# Minibinder variants against an N-acetyltransferase domain-containing protein

The target is an N-acetyltransferase domain-containing protein from Eubacteriales, possibly a single domain of it.

Target sequence: MSIKFRIATERDCDLMFKWVNDEKVRANAFRSKVIRYDEHKEWFKKKIASDTTKIFIASRNNEDIGQIRIDIEERIGTIDYSIAKCYRGKGYGVELLTGITRLIKEYKIPVVKLVGKVKYANTASKKAFIKAGYTEERKEEFIEFSKQT

Starting minibinder: SDDLTPEERAVLARFIRDFFRDLRRALRRVLRDAPERDLEREFRRAFFRTFRKFDDKYFGKFGDLFGGYDRMYYDFLRDDLRERARRLFRRLRR

The predicted pose of the binder on its target:
């Protein structure tokens, strides 16, 4: 059964909080401390209300499996995505990174280029962007993946 | 934030100092060269280009910040810098 996408709403705040504090995501962060709920709630409320941010929740078989977010500035969309721990390693990252191109058209999101920055140590995201057909550009401290839309 | 180490604070301070040095120069060019009707657009472009330049330069040092959790602090930083940039722009226009 294919992945379905829905626009995130205020009811998804706790779901996103759980995913943000997931051990894998924290291990990739500069700060090792757990995210405070009050900071997350304020941030999430702002993002949901923003015209320059789109957050989609991905589901399969009525189970929420991950999220993909685009921050829009000067017609460039910067991608942030995550897959819930129990759904990792199943190709869903590729499906999110591929599906977002369709969502841009469907929701008339005003971007001409998608960009993702990936640390060299993040092998899973590197592979997912490559498989989803993004163009790789190696920088000193990170890999930048891009795709024209 | 109070959660930053002394080393992280030093990197952030250098980032902010260098950012506003280059931004001030860019905004002065906007005021010199752009007609009044284009100032808002040219402000947004100057801010975006300057911020992206320094974000790319410092991403490795803040790269661990852009996992899902630390992207939040990046958003707060960018929004704070944009607000300060607008105040700077207004001062330069006087």
């Amino acid at each position: 059964m294919s992945i379905k996408f829905r626009i995130a709403t205020e009811r998804d705040c706790d779901l996103m909080f759980k995913w943000v504090n997931d051990e894998k995501v924290r291990a990739n962060a500069f700060r090792s401390k757990v995210i405070r709920y009050d900071e997350h709630k304020e941030w999430f409320k702002k993002k949901i209300a923003s015209d320059t941010t789109k957050i989609f929740i991905a589901s399969r078989n009525n189970e929420d499996i991950g999220q993909i977010r685009i921050d829009i500035e000067e017609r460039i969309g910067t991608i942030d995505y995550s897959i819930a721990k129990c759904y990792r390693g199943k190709g869903y990252g590729v499906e999110l990174l591929t599906g977002i191109t369709r969502l841009i058209k469907e929701y008339k999101i005003p971007v001409v280029k998608l960009v993702g920055k990936v640390k060299y140590a993040n092998t899973a995201s590197k592979k997912a962007f490559i498989k989803a057909g993004y163009t790789e550009e190696r920088k000193e401290e990170f890999i930048e993946f891009s795709k024209q839309t | 934030s109070d959660d930053l180490t002394p080393e992280e604070r030093a990197v952030l301070a250098r980032f902010i100092r260098d950012f506003f040095r280059d931004l001030r120069r860019a905004l002065r060019r906007v005021l010199r060269d752009a007609p009044e009707r284009d100032l808002e657009r040219e402000f947004r472009r100057a801010f975006f280009r300057t911020f992206r330049k320094f974000d790319d330069k410092y991403f490795g040092k803040f790269g661990d910040l852009f996992g899902g959790y630390d992207r939040m602090y990046y958003d707060f930083l960018r929004d704070d810098l944009r607000e300060r940039a607008r105040r700077l722009f207004r001062r330069l226009r006087r």

All structures and outcomes described here are computed predictions, and none comes from an experiment.

## Arg78→Lys

Computed binding goes up with Arg78→Lys, in the binder's third helix. The arginine sits near the target's Lys47, positive charge against positive charge, whereas the lysine forms a salt bridge with the target's Glu73. The swap keeps the charge, so the gain probably comes from where that charge ends up. This variant becomes the running best.

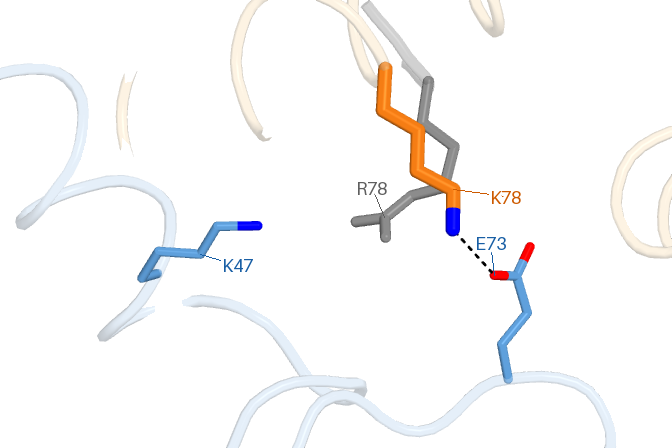
Arg78→Lys with the target's Lys47 and Glu73, showing the old side chain in gray, the new one in orange and target residues in blue. In every panel, a dashed line is a polar contact in that particular model; the discussion ignores those that don't recur across predictions.

## Glu8→Asp and Tyr73→His

Together, Glu8→Asp in the first helix and Tyr73→His in the third are predicted to be helpful. Glu8 makes a salt bridge with the target's Arg31, which the shorter aspartate only grazes. Tyr73 lies against the target's Glu39 and hydrogen-bonds to it, while histidine hardly reaches it. Elsewhere, binder Asp70 loses its salt bridge to target Lys24, and binder Arg71 stops nestling against target Asp80.

One unfavorable contact also disappears, between binder Asp75 and the like-charged target Asp71. Still, the changes are mostly losses and do not readily explain the gain, and neither swap can be credited alone. Both join the running best.

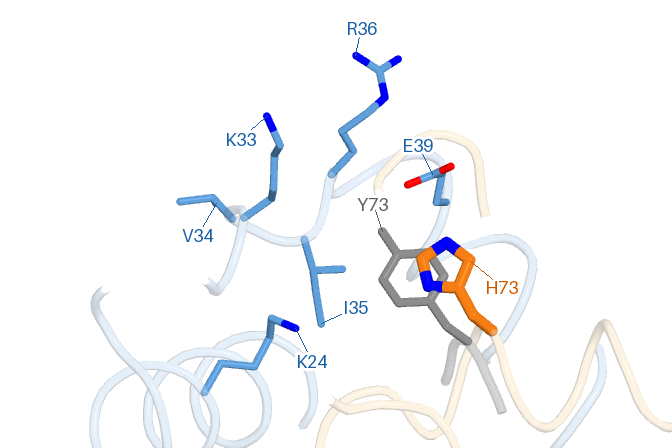
Tyr73→His with the target's Lys24, Lys33, Val34, Ile35, Arg36 and Glu39.

## Arg45→Tyr and Phe48→Arg

With Arg45→Tyr and Phe48→Arg, both in the second helix, computed binding goes down sharply. In the running best, Arg45 forms a salt bridge with the target's Glu74, and Phe48 rests across the target's Glu73, Glu74 and Ile76. The variant cannot be placed reliably on the target, so its new contacts are unknown. Losing an ion pair and an aromatic surface at the same patch is a plausible cause, though their shares cannot be separated. Both swaps are dropped.

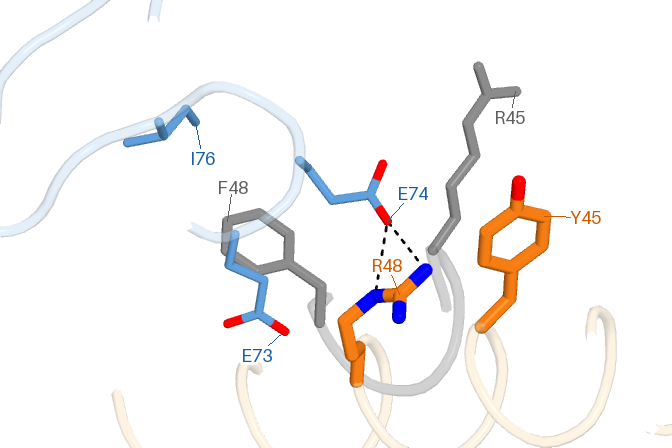
Phe48→Arg and Arg45→Tyr with the target's Glu73, Glu74 and Ile76.

## Lys57→Gly

Lys57→Gly, late in the second helix, is predicted to be helpful. Neither residue makes lasting contact with the target, but the binder settles into a different position and its neighboring residues gain contacts. Asp56 forms a salt bridge with target Lys139, Phe59 reaches target Val118, and the backbone of Gly60 hydrogen-bonds to target Lys119.

Glycine allows more backbone freedom than lysine, which may let the end of the helix fit the target more closely. The swap is carried into the running best.

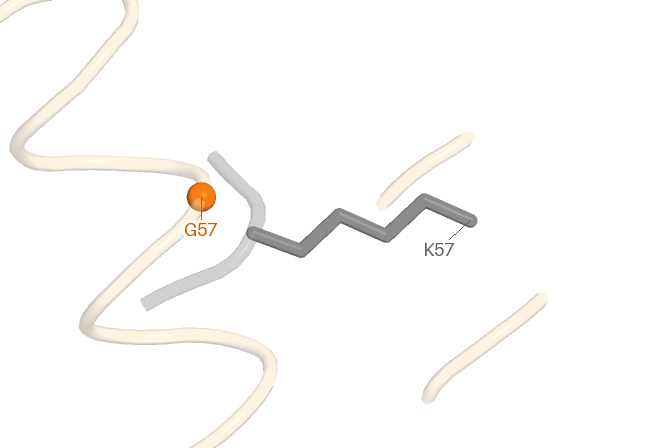
Lys57→Gly, with no target residue near enough to be drawn.

## Asp75→Ser

Computed binding goes down steeply when the third helix carries Asp75→Ser. The aspartate hydrogen-bonds to the target's Trp43 and forms salt bridges with the target's Lys47 and Arg69. Serine still hydrogen-bonds to Trp43, and also to Lys47, but it has no charge to pair with the basic residues. The binder moves, and its Arg71 no longer leans on target Arg69. Neutral hydrogen bonds appear to be a poor substitute for a carboxylate here, and Asp75 stays.

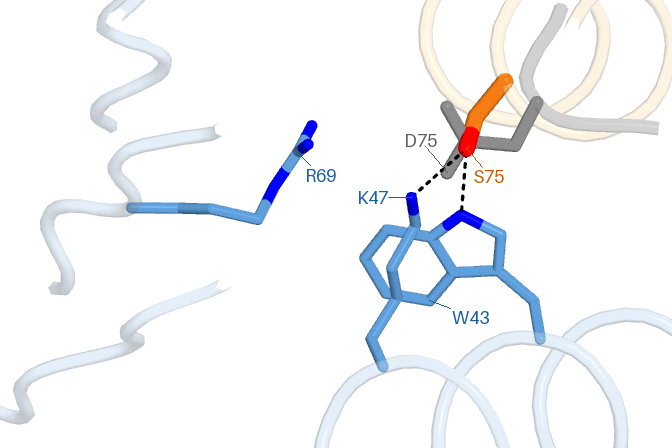
Asp75→Ser with the target's Trp43, Lys47 and Arg69.

## Gly60→Arg

The swap Gly60→Arg, at the end of the second helix, is predicted to be harmless but brings no gain. The hydrogen bond to the target's Lys119 survives, since it comes from the backbone. The new side chain lies along the target's Glu140 and Glu141 without forming a salt bridge. There seems to be room for a long residue, but little reward for this extra contact. The running best keeps Gly60.

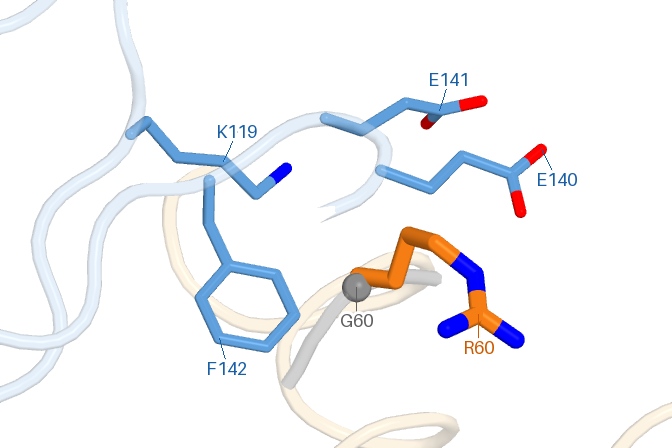
Gly60→Arg with the target's Lys119, Glu140, Glu141 and Phe142.

## Arg44→Gln and Asp75→Ser

Pairing Arg44→Gln in the second helix with Asp75→Ser is predicted to be harmful. Position 44 only brushes the target's Glu74, whether it holds arginine or glutamine. Ser75 again hydrogen-bonds to the target's Trp43 and Lys47 while giving up the salt bridges to Lys47 and Arg69.

Because Asp75→Ser lowers computed binding on its own, it is the likely cause. The drop is less severe this time, for reasons the contacts do not reveal. Neither swap is kept.

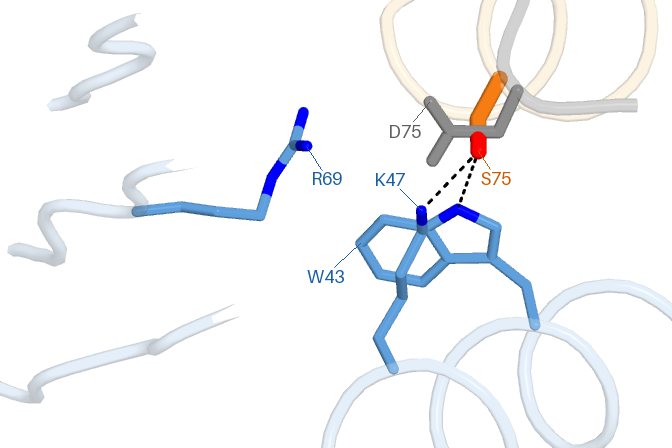
Asp75→Ser with the target's Trp43, Lys47 and Arg69.

## Phe59→Glu and Phe66→Tyr

For Phe59→Glu in the second helix and Phe66→Tyr in the following loop, computed binding goes down a long way. Phe59 covers the target's Lys117, Val118, Lys119 and Phe142, of which glutamate touches only Lys117. Phe66 sits against the target's Arg26 and hydrogen-bonds to it through the backbone, while tyrosine holds no consistent contact.

The binder also repositions: its Asp75 approaches the like-charged target Asp71, and its Arg71 slips off target Arg69. Lysine-rich as the patch under position 59 is, it probably suits a ring that can lie on Val118, Phe142 and the lysines' hydrocarbon stems. Either swap could drive the loss, and both are discarded.

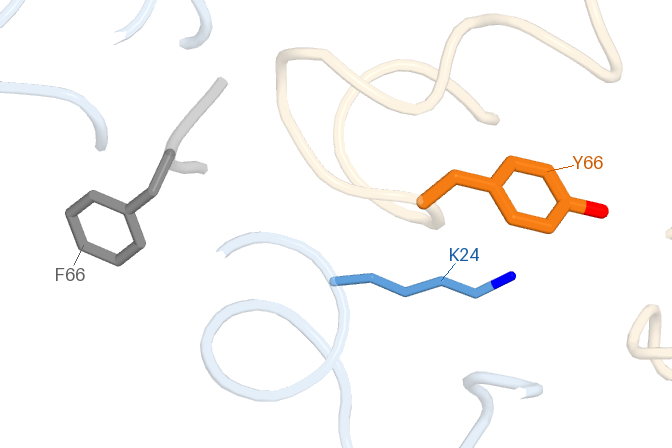
Phe66→Tyr with the target's Lys24, the old binder laid onto the new pose.

## Phe76→Thr

Computed binding holds about level with Phe76→Thr in the third helix. The phenylalanine leans on the target's Trp43, and the smaller threonine loses that contact. Meanwhile, binder Arg44 gains a salt bridge with target Glu74. That may compensate, or the ring may contribute little, since binder Met72 and Asp75 also engage Trp43 in the running best. The swap is not adopted.

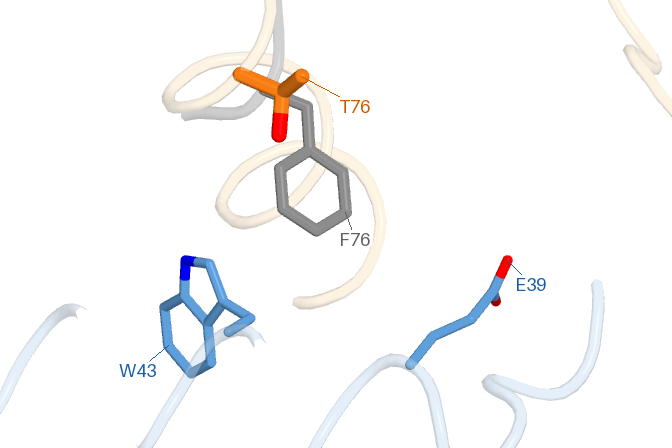
Phe76→Thr with the target's Glu39 and Trp43.

## Asp64→Leu

In the loop between the second and third helices, Asp64→Leu is predicted to be harmless, leaving computed binding about the same. The aspartate rests against the target's Ala27. With leucine, the binder sits differently and the side chain finds no regular partner. The Ala27 contact seems dispensable, and the added hydrophobic surface goes unused. The running best is unchanged.

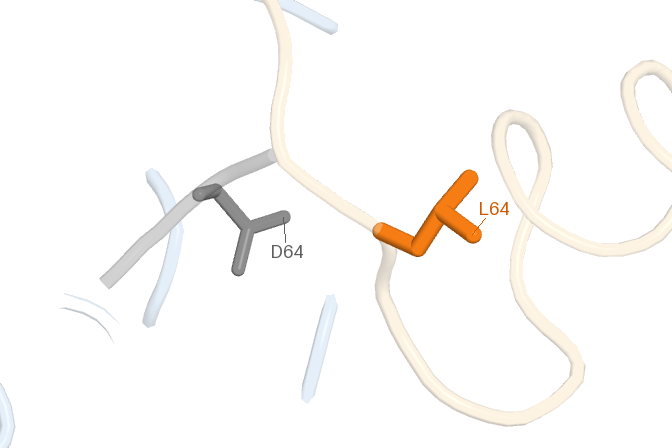
Asp64→Leu, with the old binder laid onto the new pose and no target residue near enough to be drawn.

## Phe48→Tyr and Phe59→Trp

The combination of Phe48→Tyr and Phe59→Trp, both in the second helix, is predicted to be harmful. Tyr48 still meets the target's Glu73 and Glu74 but loses Ile76. Trp59 keeps the target's Lys117 and lets go of Val118, Lys119 and Phe142.

Both replacements are aromatic, yet each gives up the nonpolar target residues that phenylalanine reaches. This suggests that ring size and shape matter, although the pair does not show which site matters more. Both phenylalanines remain.

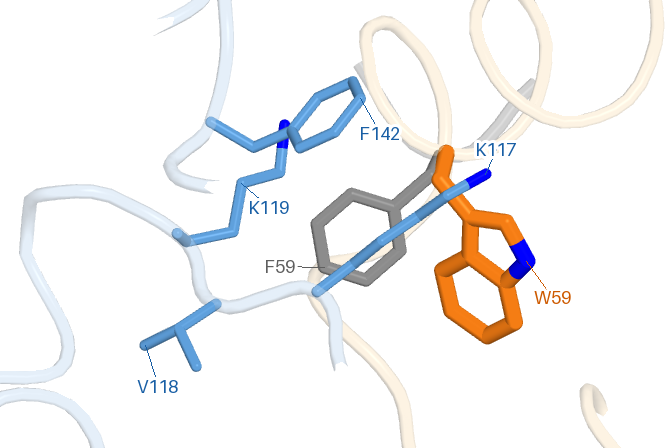
Phe59→Trp with the target's Lys117, Val118, Lys119 and Phe142.

## Arg71→Val

Arg71→Val, early in the third helix, makes computed binding go down heavily. The arginine forms a salt bridge with the target's Asp80 and lies against the target's Arg69, despite their shared charge. Valine is short and neutral, and only skims these residues. Binder Asp75 also ends up close to the like-charged target Asp71.

The arginine's length and charge apparently outweigh any repulsion from Arg69, so this like-charge neighbor does not mark a residue worth removing. Arg71 is retained.

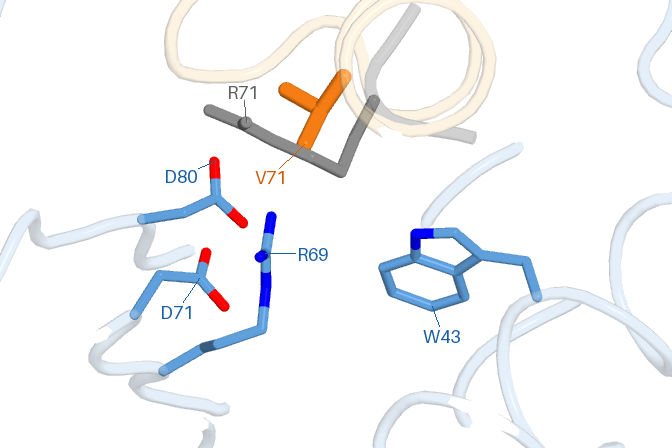
Arg71→Val with the target's Trp43, Arg69, Asp71 and Asp80.

## Gly63→Arg

Computed binding goes down with Gly63→Arg, in the loop after the second helix. The glycine's backbone hydrogen-bonds to the target's Lys119, while arginine loses that bond and makes only glancing contact. The binder shifts, and a new salt bridge between its Arg71 and target Asp71 does not make up the difference. A bulky side chain may keep the loop from bringing its backbone up to Lys119. The variant is set aside.

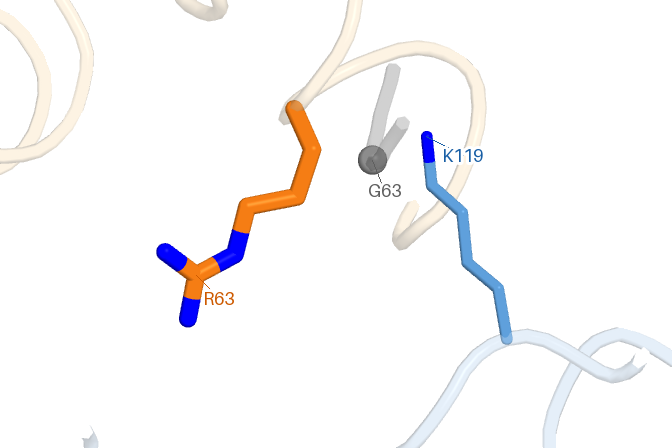
Gly63→Arg with the target's Lys119.

## Gly63→Tyr

At the same position, Gly63→Tyr is predicted to be harmful. Tyrosine lies against the target's Lys119, but the backbone hydrogen bonds to that lysine are lost from both position 63 and Gly60. The binder moves again, and its Tyr69 picks up contact with target Glu23.

A charged and a neutral replacement both break the backbone bond, which points to bulk or backbone geometry more than charge. Gly63 stays in the running best.

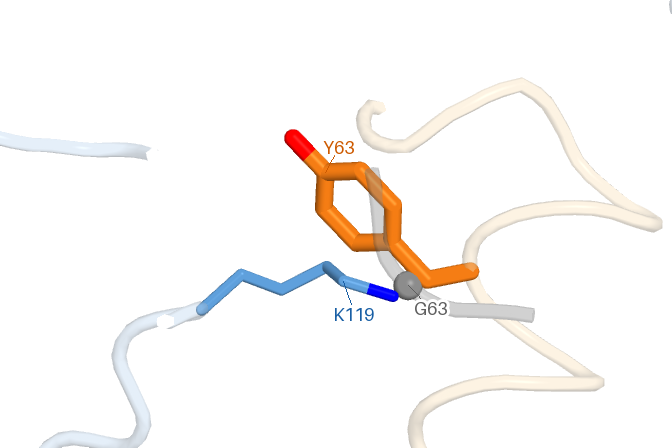
Gly63→Tyr with the target's Lys119.

## Arg45→Ile and Phe48→Lys

Making Arg45→Ile and Phe48→Lys together in the second helix is predicted to be very harmful. Arg45 by now only grazes the target's Glu74, and isoleucine has no persistent contact. Lys48 lies along the target's Glu73 and Glu74 without forming a salt bridge, and it misses Ile76. The binder is displaced, and its Arg82 loses the salt bridge to target Glu73.

As with arginine at position 48, a positive charge beside these glutamates does not seem to replace the ring, though position 45 changes in both variants too. Neither swap is carried forward.

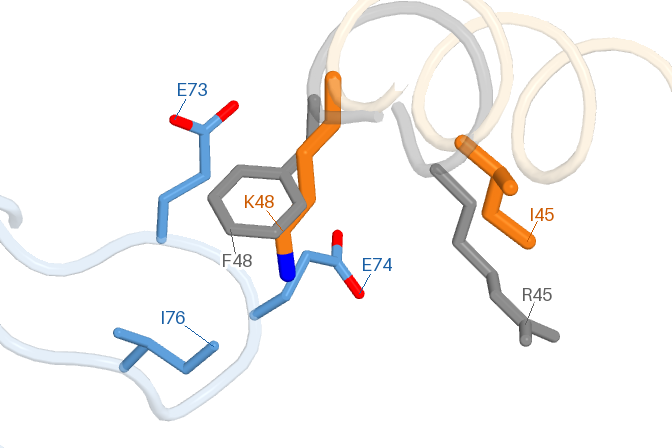
Phe48→Lys and Arg45→Ile with the target's Glu73, Glu74 and Ile76.

## The final design

The best design overall carries Glu8→Asp, Lys57→Gly, Tyr73→His and Arg78→Lys. Its computed binding is far above that of the starting binder, and its interface is predicted with confidence.

Final sequence: SDDLTPEDRAVLARFIRDFFRDLRRALRRVLRDAPERDLEREFRRAFFRTFRKFDDGYFGKFGDLFGGYDRMHYDFLKDDLRERARRLFRRLRR

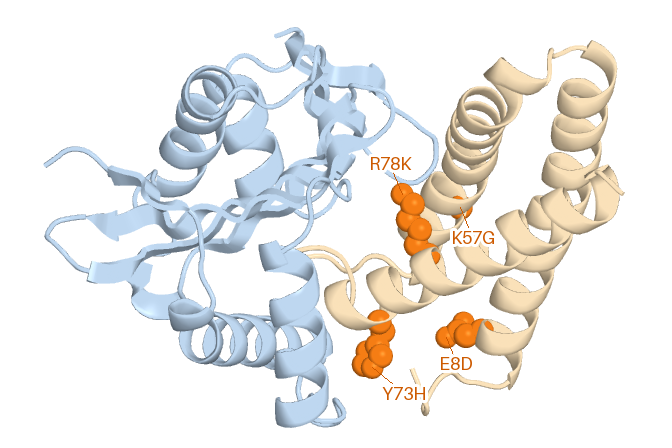
The whole final complex, with the target in pale blue, the binder in pale orange and side chains that differ from the start as orange spheres.

## What this target wants from a binder

On the binder's third helix, the predictions favor well-placed charges. Position 75 wants a carboxylate for the target's Lys47 and Arg69, and position 71 a long, basic side chain that reaches the target's Asp80. Lysine at 78 is favored over arginine and joins Arg82 in pairing with target Glu73.

On the second helix, they favor phenylalanine at 48, over the target's Ile76, and at 59, over the target's Val118 and Phe142, although these positions are only tested in paired swaps. Binder Asp55 and Asp56 supply negative charge beside target Lys117. Glycines at 57 and 63 seem to help present the binder's backbone to target Lys119. Positions 60, 64 and 76 tolerate the swaps tried.

The changes to avoid, by these predictions, are small neutral residues at 71 or 75, bulky ones at 63, and charged residues or larger rings in place of Phe48 and Phe59.